Minibinder variants against ribosomal protein bS20

The target was the bacterial small ribosomal subunit protein bS20.

Target sequence: MATKFSSAEKRHKQDEKRRVQNKKVKSSVRTAAKRVVVAAHAKDKDLAESTLKDMIKQIDTAARKGIIKKNAAARKKSRMQRLVNVLGA

Starting binder sequence: SARAALSRLEFIRDAFELDVEFFESDYEDSEHPSEDAKELLEDLFEARDKLVKTVAEIREEVDSQ

Here is the predicted structure of the unmutated complex.
């Protein structure tokens, strides 16, 4: 007879795996955003711009996948962009 | 110097706000959030708001000199 999990058990296992993976993605976005903050306060314009590009790429991917709400992603990008823009002034 | 101390405080403010934002996101996504996590989130919001206000007041004081 089948040794697979029931449909409810299989769905629960997949939900848990997705939850763990989504947490890893959020942690990566947080680390990327923190790097922007560090670079901006260090007054390192080149590093701030490159870390900003990386953060935007990661947060846009997370928003497309529904891991981070689009409005929350937009606010975080806007805040980080402003931190970097001060260096160009 | 006062300007240097202000810069450090503004860094701490920005870093803390970011940490609170991600903790909030984790809390909202939790399937079974604990009452302790809810209390911590509320305390973090209060601490964030106080920090933002205090740093702004210090900036005004430093900028007026």
């Amino acid at each position: 007879m089948a040794t697979k999990f029931s449909s409810a058990e299989k769905r629960h296992k997949q939900d848990e795996k997705r939850r763990v993976q989504n947490k890893k993605v959020k942690s990566s976005v947080r680390t990327a955003a923190k790097r922007v903050v560090v670079a901006a306060h260090a007054k390192d314009k080149d590093l701030a711009e490159s870390t900003l590009k990386d953060m935007i790429k990661q947060i846009d991917t997370a928003a497309r996948k529904g891991i981070i709400k689009k409005n929350a992603a937009a606010r975080k990008k806007s805040r980080m962009q402003r931190l970097v823009n001060v260096l160009g002034a | 110097s006062a300007r240097a101390a202000l810069s450090r405080l503004e860094f701490i403010r920005d870093a803390f706000e970011l940490d609170v934002e991600f903790f909030e996101s984790d809390y909202e996504d939790s399937e079974h959030p604990s009452e302790d996590a809810k209390e911590l989130l509320e305390d973090l919001f209060e601490a964030r708001d106080k920090l933002v206000k205090t740093v702004a007041e210090i900036r005004e004081e430093v900028d007026s000199q």

Every structure and binding outcome here was computed, and none was measured.

Round 1. According to the structural model, S7->E/E24->R greatly increased binding to the target. Both changes lay in the binder's first helix. Position 7 only grazed target H41 before and after. Binder E24 had lacked a steady partner, whereas R24 lay against target R75 despite their shared positive charge. Target R79 also gained a salt bridge from binder D14, though binder R13 brought a like charge near it. The new packing and bridge may have outweighed the repulsion, but neither change was tested alone. This variant became the baseline.

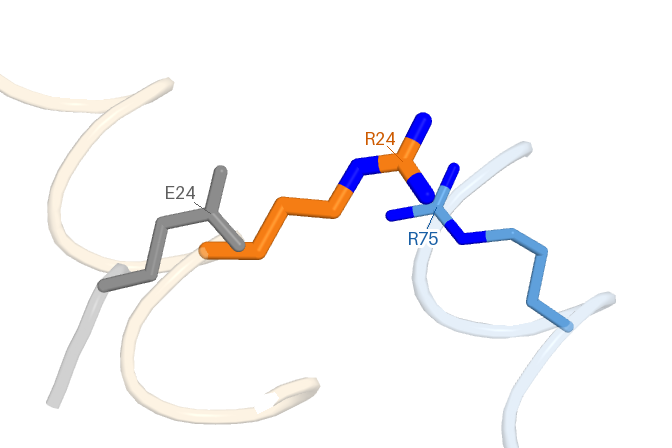
E24->R beside target R75, with the old side chain in gray, the new one in orange and target residues in blue. Only one of the repeated predictions is pictured each time, with dashes for its possible hydrogen bonds; the text goes by what most predictions agree on, which may be fewer bonds.

Round 2. The E10->R/F11->H variant showed poorer predicted binding. Binder position 10 lost a marginal contact with target H41. Binder F11 had covered target V37, V38 and H41, while the smaller, more polar histidine rested on V37 and hydrogen-bonded to H41. The pose shifted, separating binder L18 from target A33 and K34 and breaking the hydrogen bond from binder D14 to H41. The two valines probably suited a larger nonpolar ring. The baseline was kept.

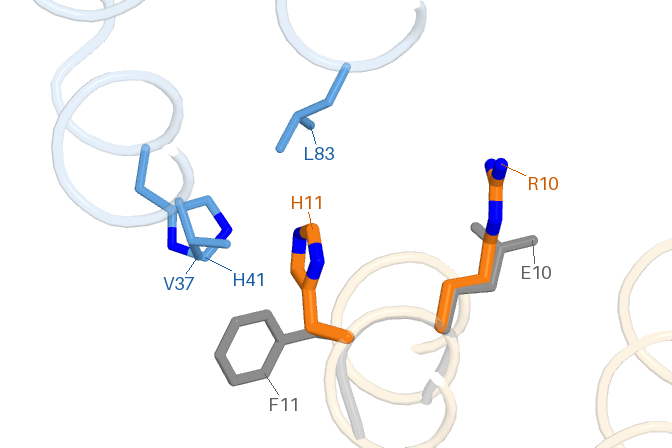
F11->H and E10->R with target V37, H41 and L83, the old binder laid onto the new pose.

Round 3. The modeled interaction between the target and the A15->K/E28->V variant suffered badly. Binder A15 had just brushed target V37, and the lysine put a positive charge near target R30. Binder E28 had formed a salt bridge with target R75 and a backbone hydrogen bond to target K69, but valine held no steady contact. The binder took a different pose, plausibly because repulsion was added as attraction was removed. Neither change was retained.

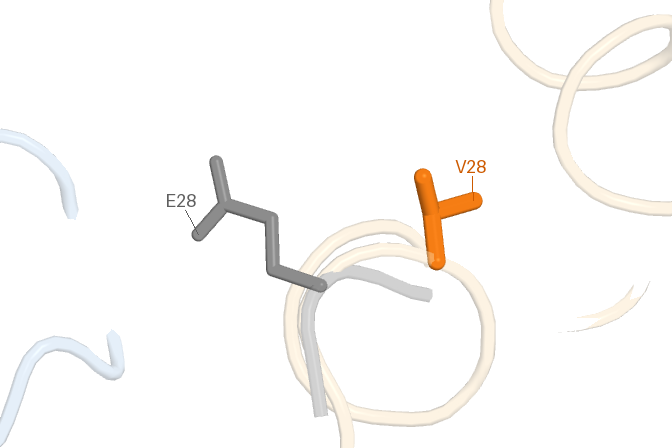
E28->V, with the old binder laid onto the new pose and no target residue near enough to draw.

Round 4. After D14->W/E17->Y, the predicted interface was plausibly far less stable. Both binder acids had formed salt bridges with target R79, and D14 had also hydrogen-bonded to target H41. Bulky, neutral aromatics could not supply that charge pairing, a likely reason for the decline. The variant could not be placed reliably, so its contacts were unknown and the baseline stood.

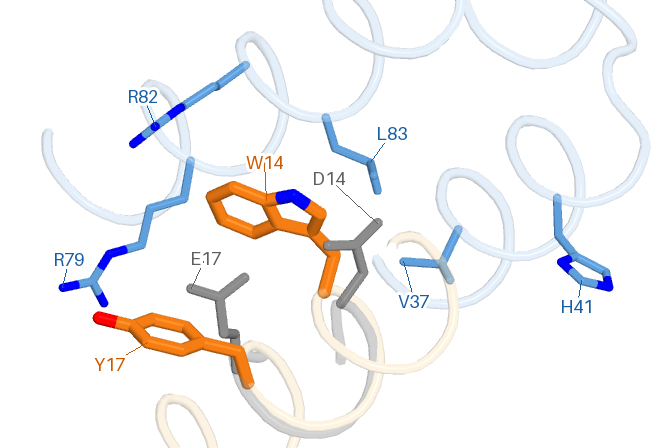
D14->W and E17->Y with target V37, H41, R79, R82 and L83.

Round 5. In the D14->M/L18->M variant, the computed association with the target was much weaker than in the baseline. Methionine removed the carboxylate that binder D14 had offered to target H41 and R79. It also replaced the branched binder L18, previously seated on target A33 and K34, with a more flexible chain. Either could have mattered, and no dependable pose emerged to show the new contacts. Both changes were dropped.

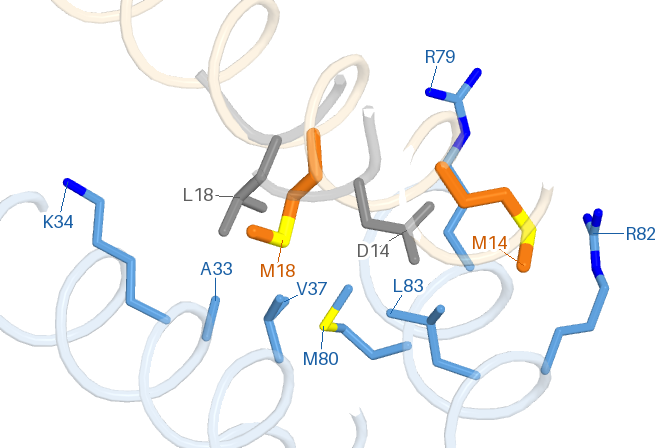
L18->M and D14->M among target residues including A33, K34, V37, R79 and M80.

Round 6. The next model, D14->W/R24->D, appeared to impair binding severely. In a shifted pose, binder W14 lay against target A33, M55, I59, K76, R79 and M80, replacing the aspartate's polar links to H41 and R79. Binder L18 left target A33 and K34, binder S25 lost its hydrogen bond to target K76, and position 24 lost touch with target R75. The tryptophan's broad packing apparently did not repay these losses, and the baseline was unchanged.

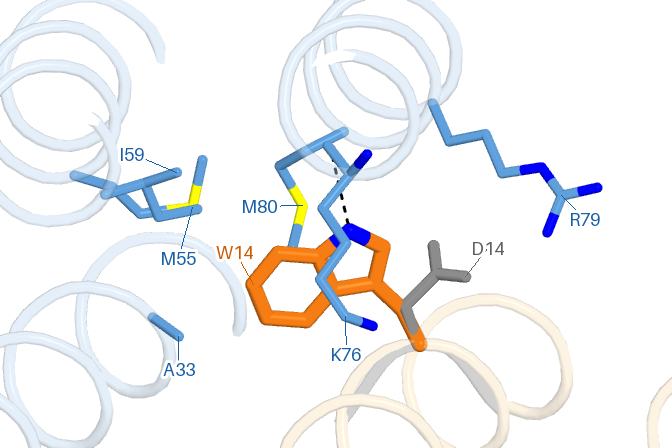
D14->W with target A33, M55, I59, K76, R79 and M80, the old binder laid onto the new pose.

Round 7. According to the model, R24->D/D26->Y sharply decreased binding. Binder R24 had rested on target R75, while binder D26 had only skimmed target K26. Aspartate may have been too short to replace the arginine's packing, and tyrosine removed a negative charge near a basic surface. The pose was too uncertain to check either idea, and the variant was set aside.

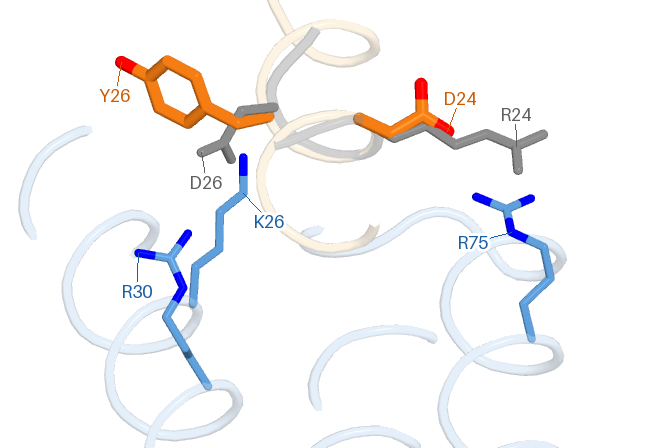
R24->D and D26->Y with target K26, R30 and R75, the variant laid onto the earlier design's pose.

Round 8. The F11->L/E28->D variant showed poorer binding in the prediction. Binder L11 still reached target V37 and H41 but missed V38. The shorter D28 only grazed target K69, giving up the backbone hydrogen bond there and the salt bridge to target R75, and binder R24 stopped packing against R75. Each change preserved chemical character, so lost reach was a plausible cause. The baseline stayed.

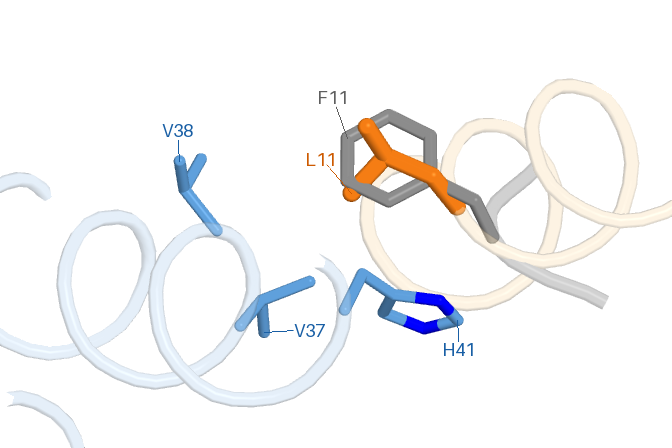
F11->L beside target V37, V38 and H41.

Round 9. The predicted interaction with the R13->E/D29->R variant suffered heavily. Binder E13 turned a like-charge approach to target R79 into a salt bridge. However, binder position 29 traded its bridge with target K26 for a hydrogen bond to the backbone of target K65. The pose shifted, pulling binder F11 off target V38 and H41 and breaking the hydrogen bond from binder D14 to H41. One improved charge pair seemingly could not offset this displacement, and neither change was kept.

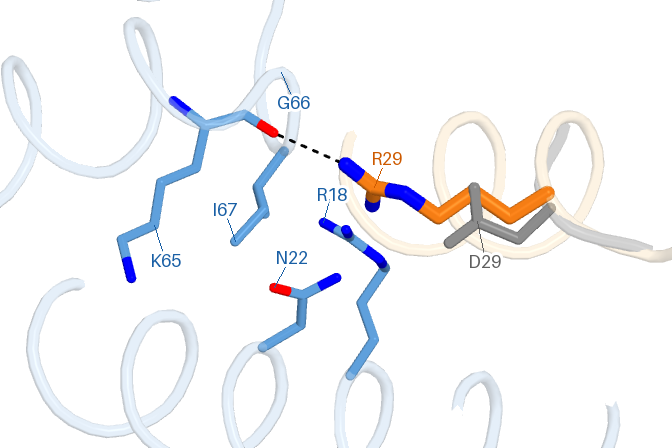
D29->R with target R18, N22, K65, G66 and I67, the old binder laid onto the new pose.

Round 10. After E17->V/E21->D, the modeled interface was plausibly much more stable. Binder position 17 gave up its salt bridge and now barely reached target R79. Binder E21 had bridged to target R75 and leaned on K76; the shorter D21 packed against and bridged to both, adding a backbone hydrogen bond to K76. Binder L18 gained target M80, binder S25 hydrogen-bonded to R75, and binder R13 no longer crowded R79. The contacts suggested that aspartate allowed a closer fit, although the changes were not separated. Both entered the baseline.

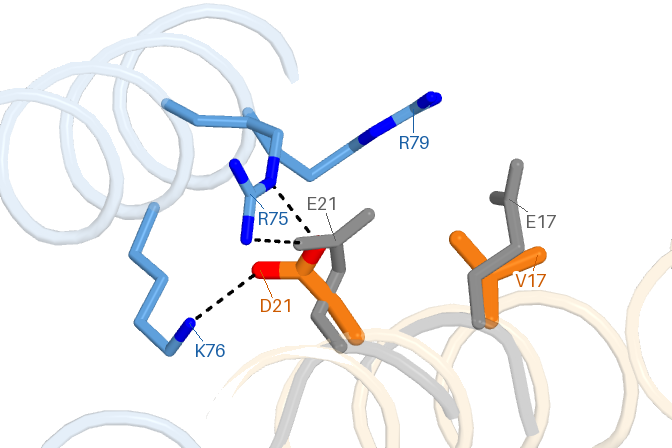
E21->D and E17->V with target R75, K76 and R79.

Round 11. In the F22->D/R24->E variant, predicted binding was about as strong as in the baseline. Binder F22 had covered target V29, R30, A33 and K76. Aspartate kept only the R30 packing but formed salt bridges with R30 and K76. Binder E24 still lay against target R75, now with a complementary charge. The added bridges may have balanced the lost aromatic packing and a lost bridge between binder D19 and target K34. The baseline was not replaced.

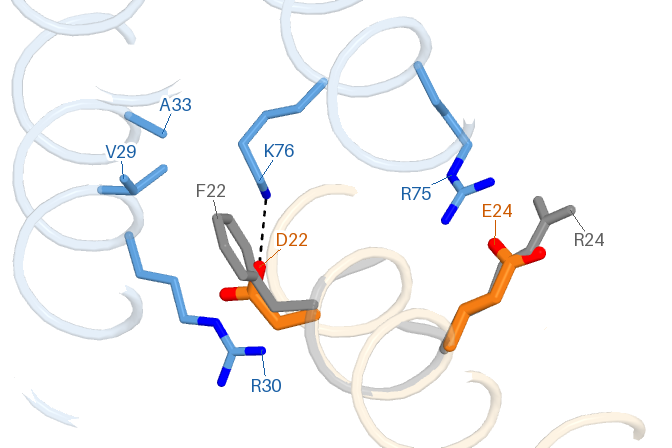
F22->D and R24->E with target V29, R30, A33, R75 and K76.

Round 12. Modeled next was V17->D/E39->K, which appeared to enhance binding. Binder D17 formed a salt bridge with target R79, which valine had hardly touched. Position 39, in the binder's second helix, had no steady target contact in either form. Binder D21 gained packing on R79 and binder D29 bridged to target K69, while binder D19 lost target K34 and binder F22 lost target A33. The restored acid was the likelier contributor, though it was not isolated. Both changes were carried forward.

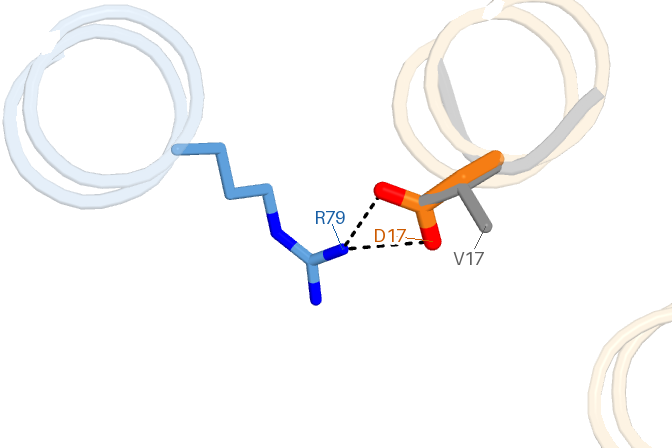
V17->D beside target R79.

Round 13. According to the structural model, R24->K/D26->Y decreased binding. Like the arginine, binder K24 lay against target R75, though it was no longer close to target R79. Binder Y26 skimmed target K26 and R30, where aspartate had skimmed only K26. These small differences did not explain the decline. The baseline held.

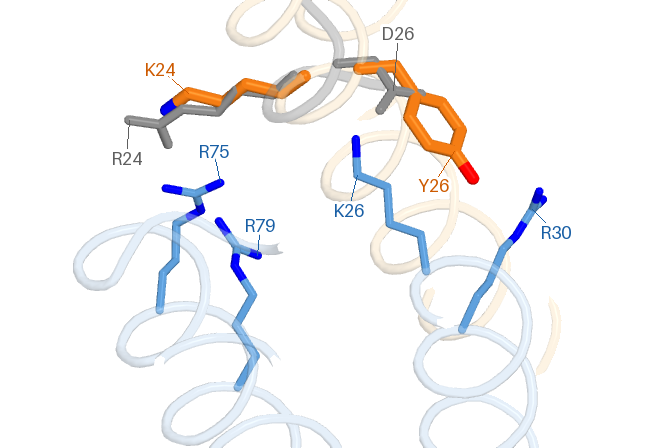
R24->K and D26->Y with target K26, R30, R75 and R79.

Round 14. The D21->R/R24->D variant showed far poorer computed binding. Binder D21 had formed salt bridges with target R75, K76 and R79. Arginine kept the backbone hydrogen bond to K76 and packing on R79, but lost the bridges and brought positive charge into this basic cluster, probably the main cost. Binder D24 scarcely reached target R75, and binder S25 lost its hydrogen bond there. The variant was discarded.

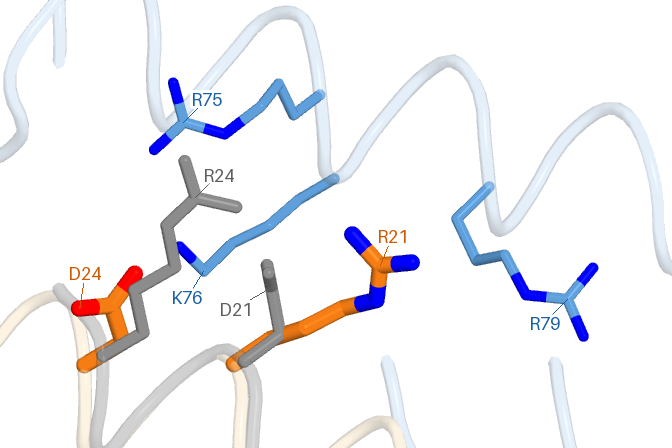
D21->R and R24->D with target R75, K76 and R79.

Round 15. The modeled interaction with the F11->Y/R48->L variant suffered greatly. Binder Y11 covered target V37, V38 and H41 as phenylalanine had, and L48 in the binder's second helix removed a like charge near target R79. Neither local effect explained the result. Elsewhere, binder D21 lost its packing and bridge with R79, and binder E28 lost its backbone hydrogen bond to target K69, suggesting an indirect cost of one or both changes. The baseline remained.

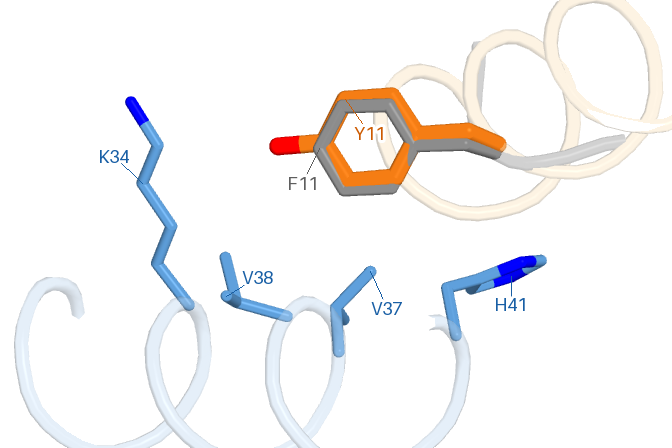
F11->Y with target K34, V37, V38 and H41.

Round 16. After D19->T/D21->E, the predicted interface was plausibly far less stable. Binder D19 had bridged to target R30, and threonine found no steady partner. Binder E21 kept bridges to target R75 and R79 but lost the bridge and backbone hydrogen bond to K76. Binder L18, S25 and D29 lost contacts with target K34, R75 and K69, respectively. As in round 10, the shorter acid seemed to fit better, though the change at 19 could also have been responsible. Neither was adopted.

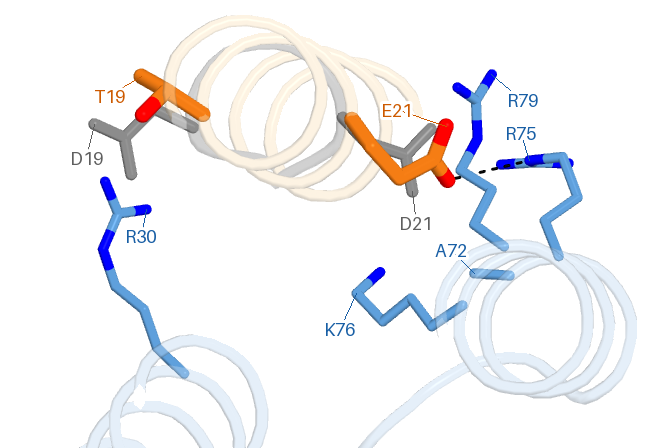
D21->E and D19->T with target R30, A72, R75, K76 and R79.

Round 17. In the D14->R/D21->Y variant, the expected hold on the target was much weaker than in the baseline. Binder D14 had hydrogen-bonded to target H41, and binder D21 had paired with target R75, K76 and R79. A cation and a bulky aromatic probably matched this basic surface poorly, but no trustworthy pose was available to confirm it. The baseline was retained.

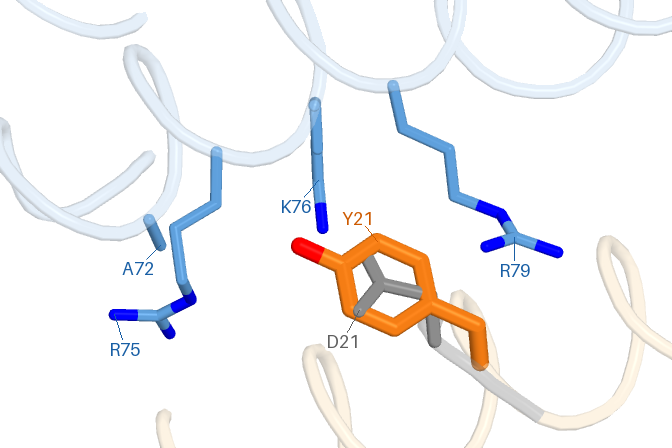
D21->Y with target A72, R75, K76 and R79.

The best design overall came from round 12 and was predicted to bind far better than the start. Its net changes were S7->E/E17->D/E21->D/E24->R/E39->K.

Final binder sequence: SARAALERLEFIRDAFDLDVDFFRSDYEDSEHPSEDAKKLLEDLFEARDKLVKTVAEIREEVDSQ

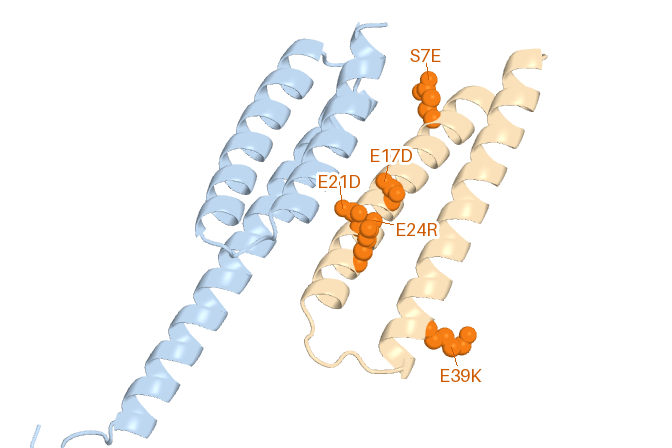
The whole final complex, with the target in pale blue, the binder in pale orange and side chains that differ from the start as orange spheres.

The predictions favored a first helix that offered acids to the target's basic surface, with nonpolar anchors among them. Binder position 21 did best as a short aspartate among target R75, K76 and R79. It was supported by binder D17 at target R79, D14 at H41, D19 at R30 and D29 at K26 and K69, with hydrogen bonds from binder S25 and the E28 backbone. For packing, the models favored binder F11 on target V37, V38 and H41, and binder L18 on target A33, K34 and M80. Binder F22 and R24 packed as well, but could be exchanged together for aspartate and glutamate with little predicted effect.

The predictions disfavored variants that replaced binder D14 or F11, even conservatively at 11, enlarged D21, put aspartate at 24, or placed positive charge at 15 or 29. Because all changes came in pairs, these preferences for single positions remained inferences.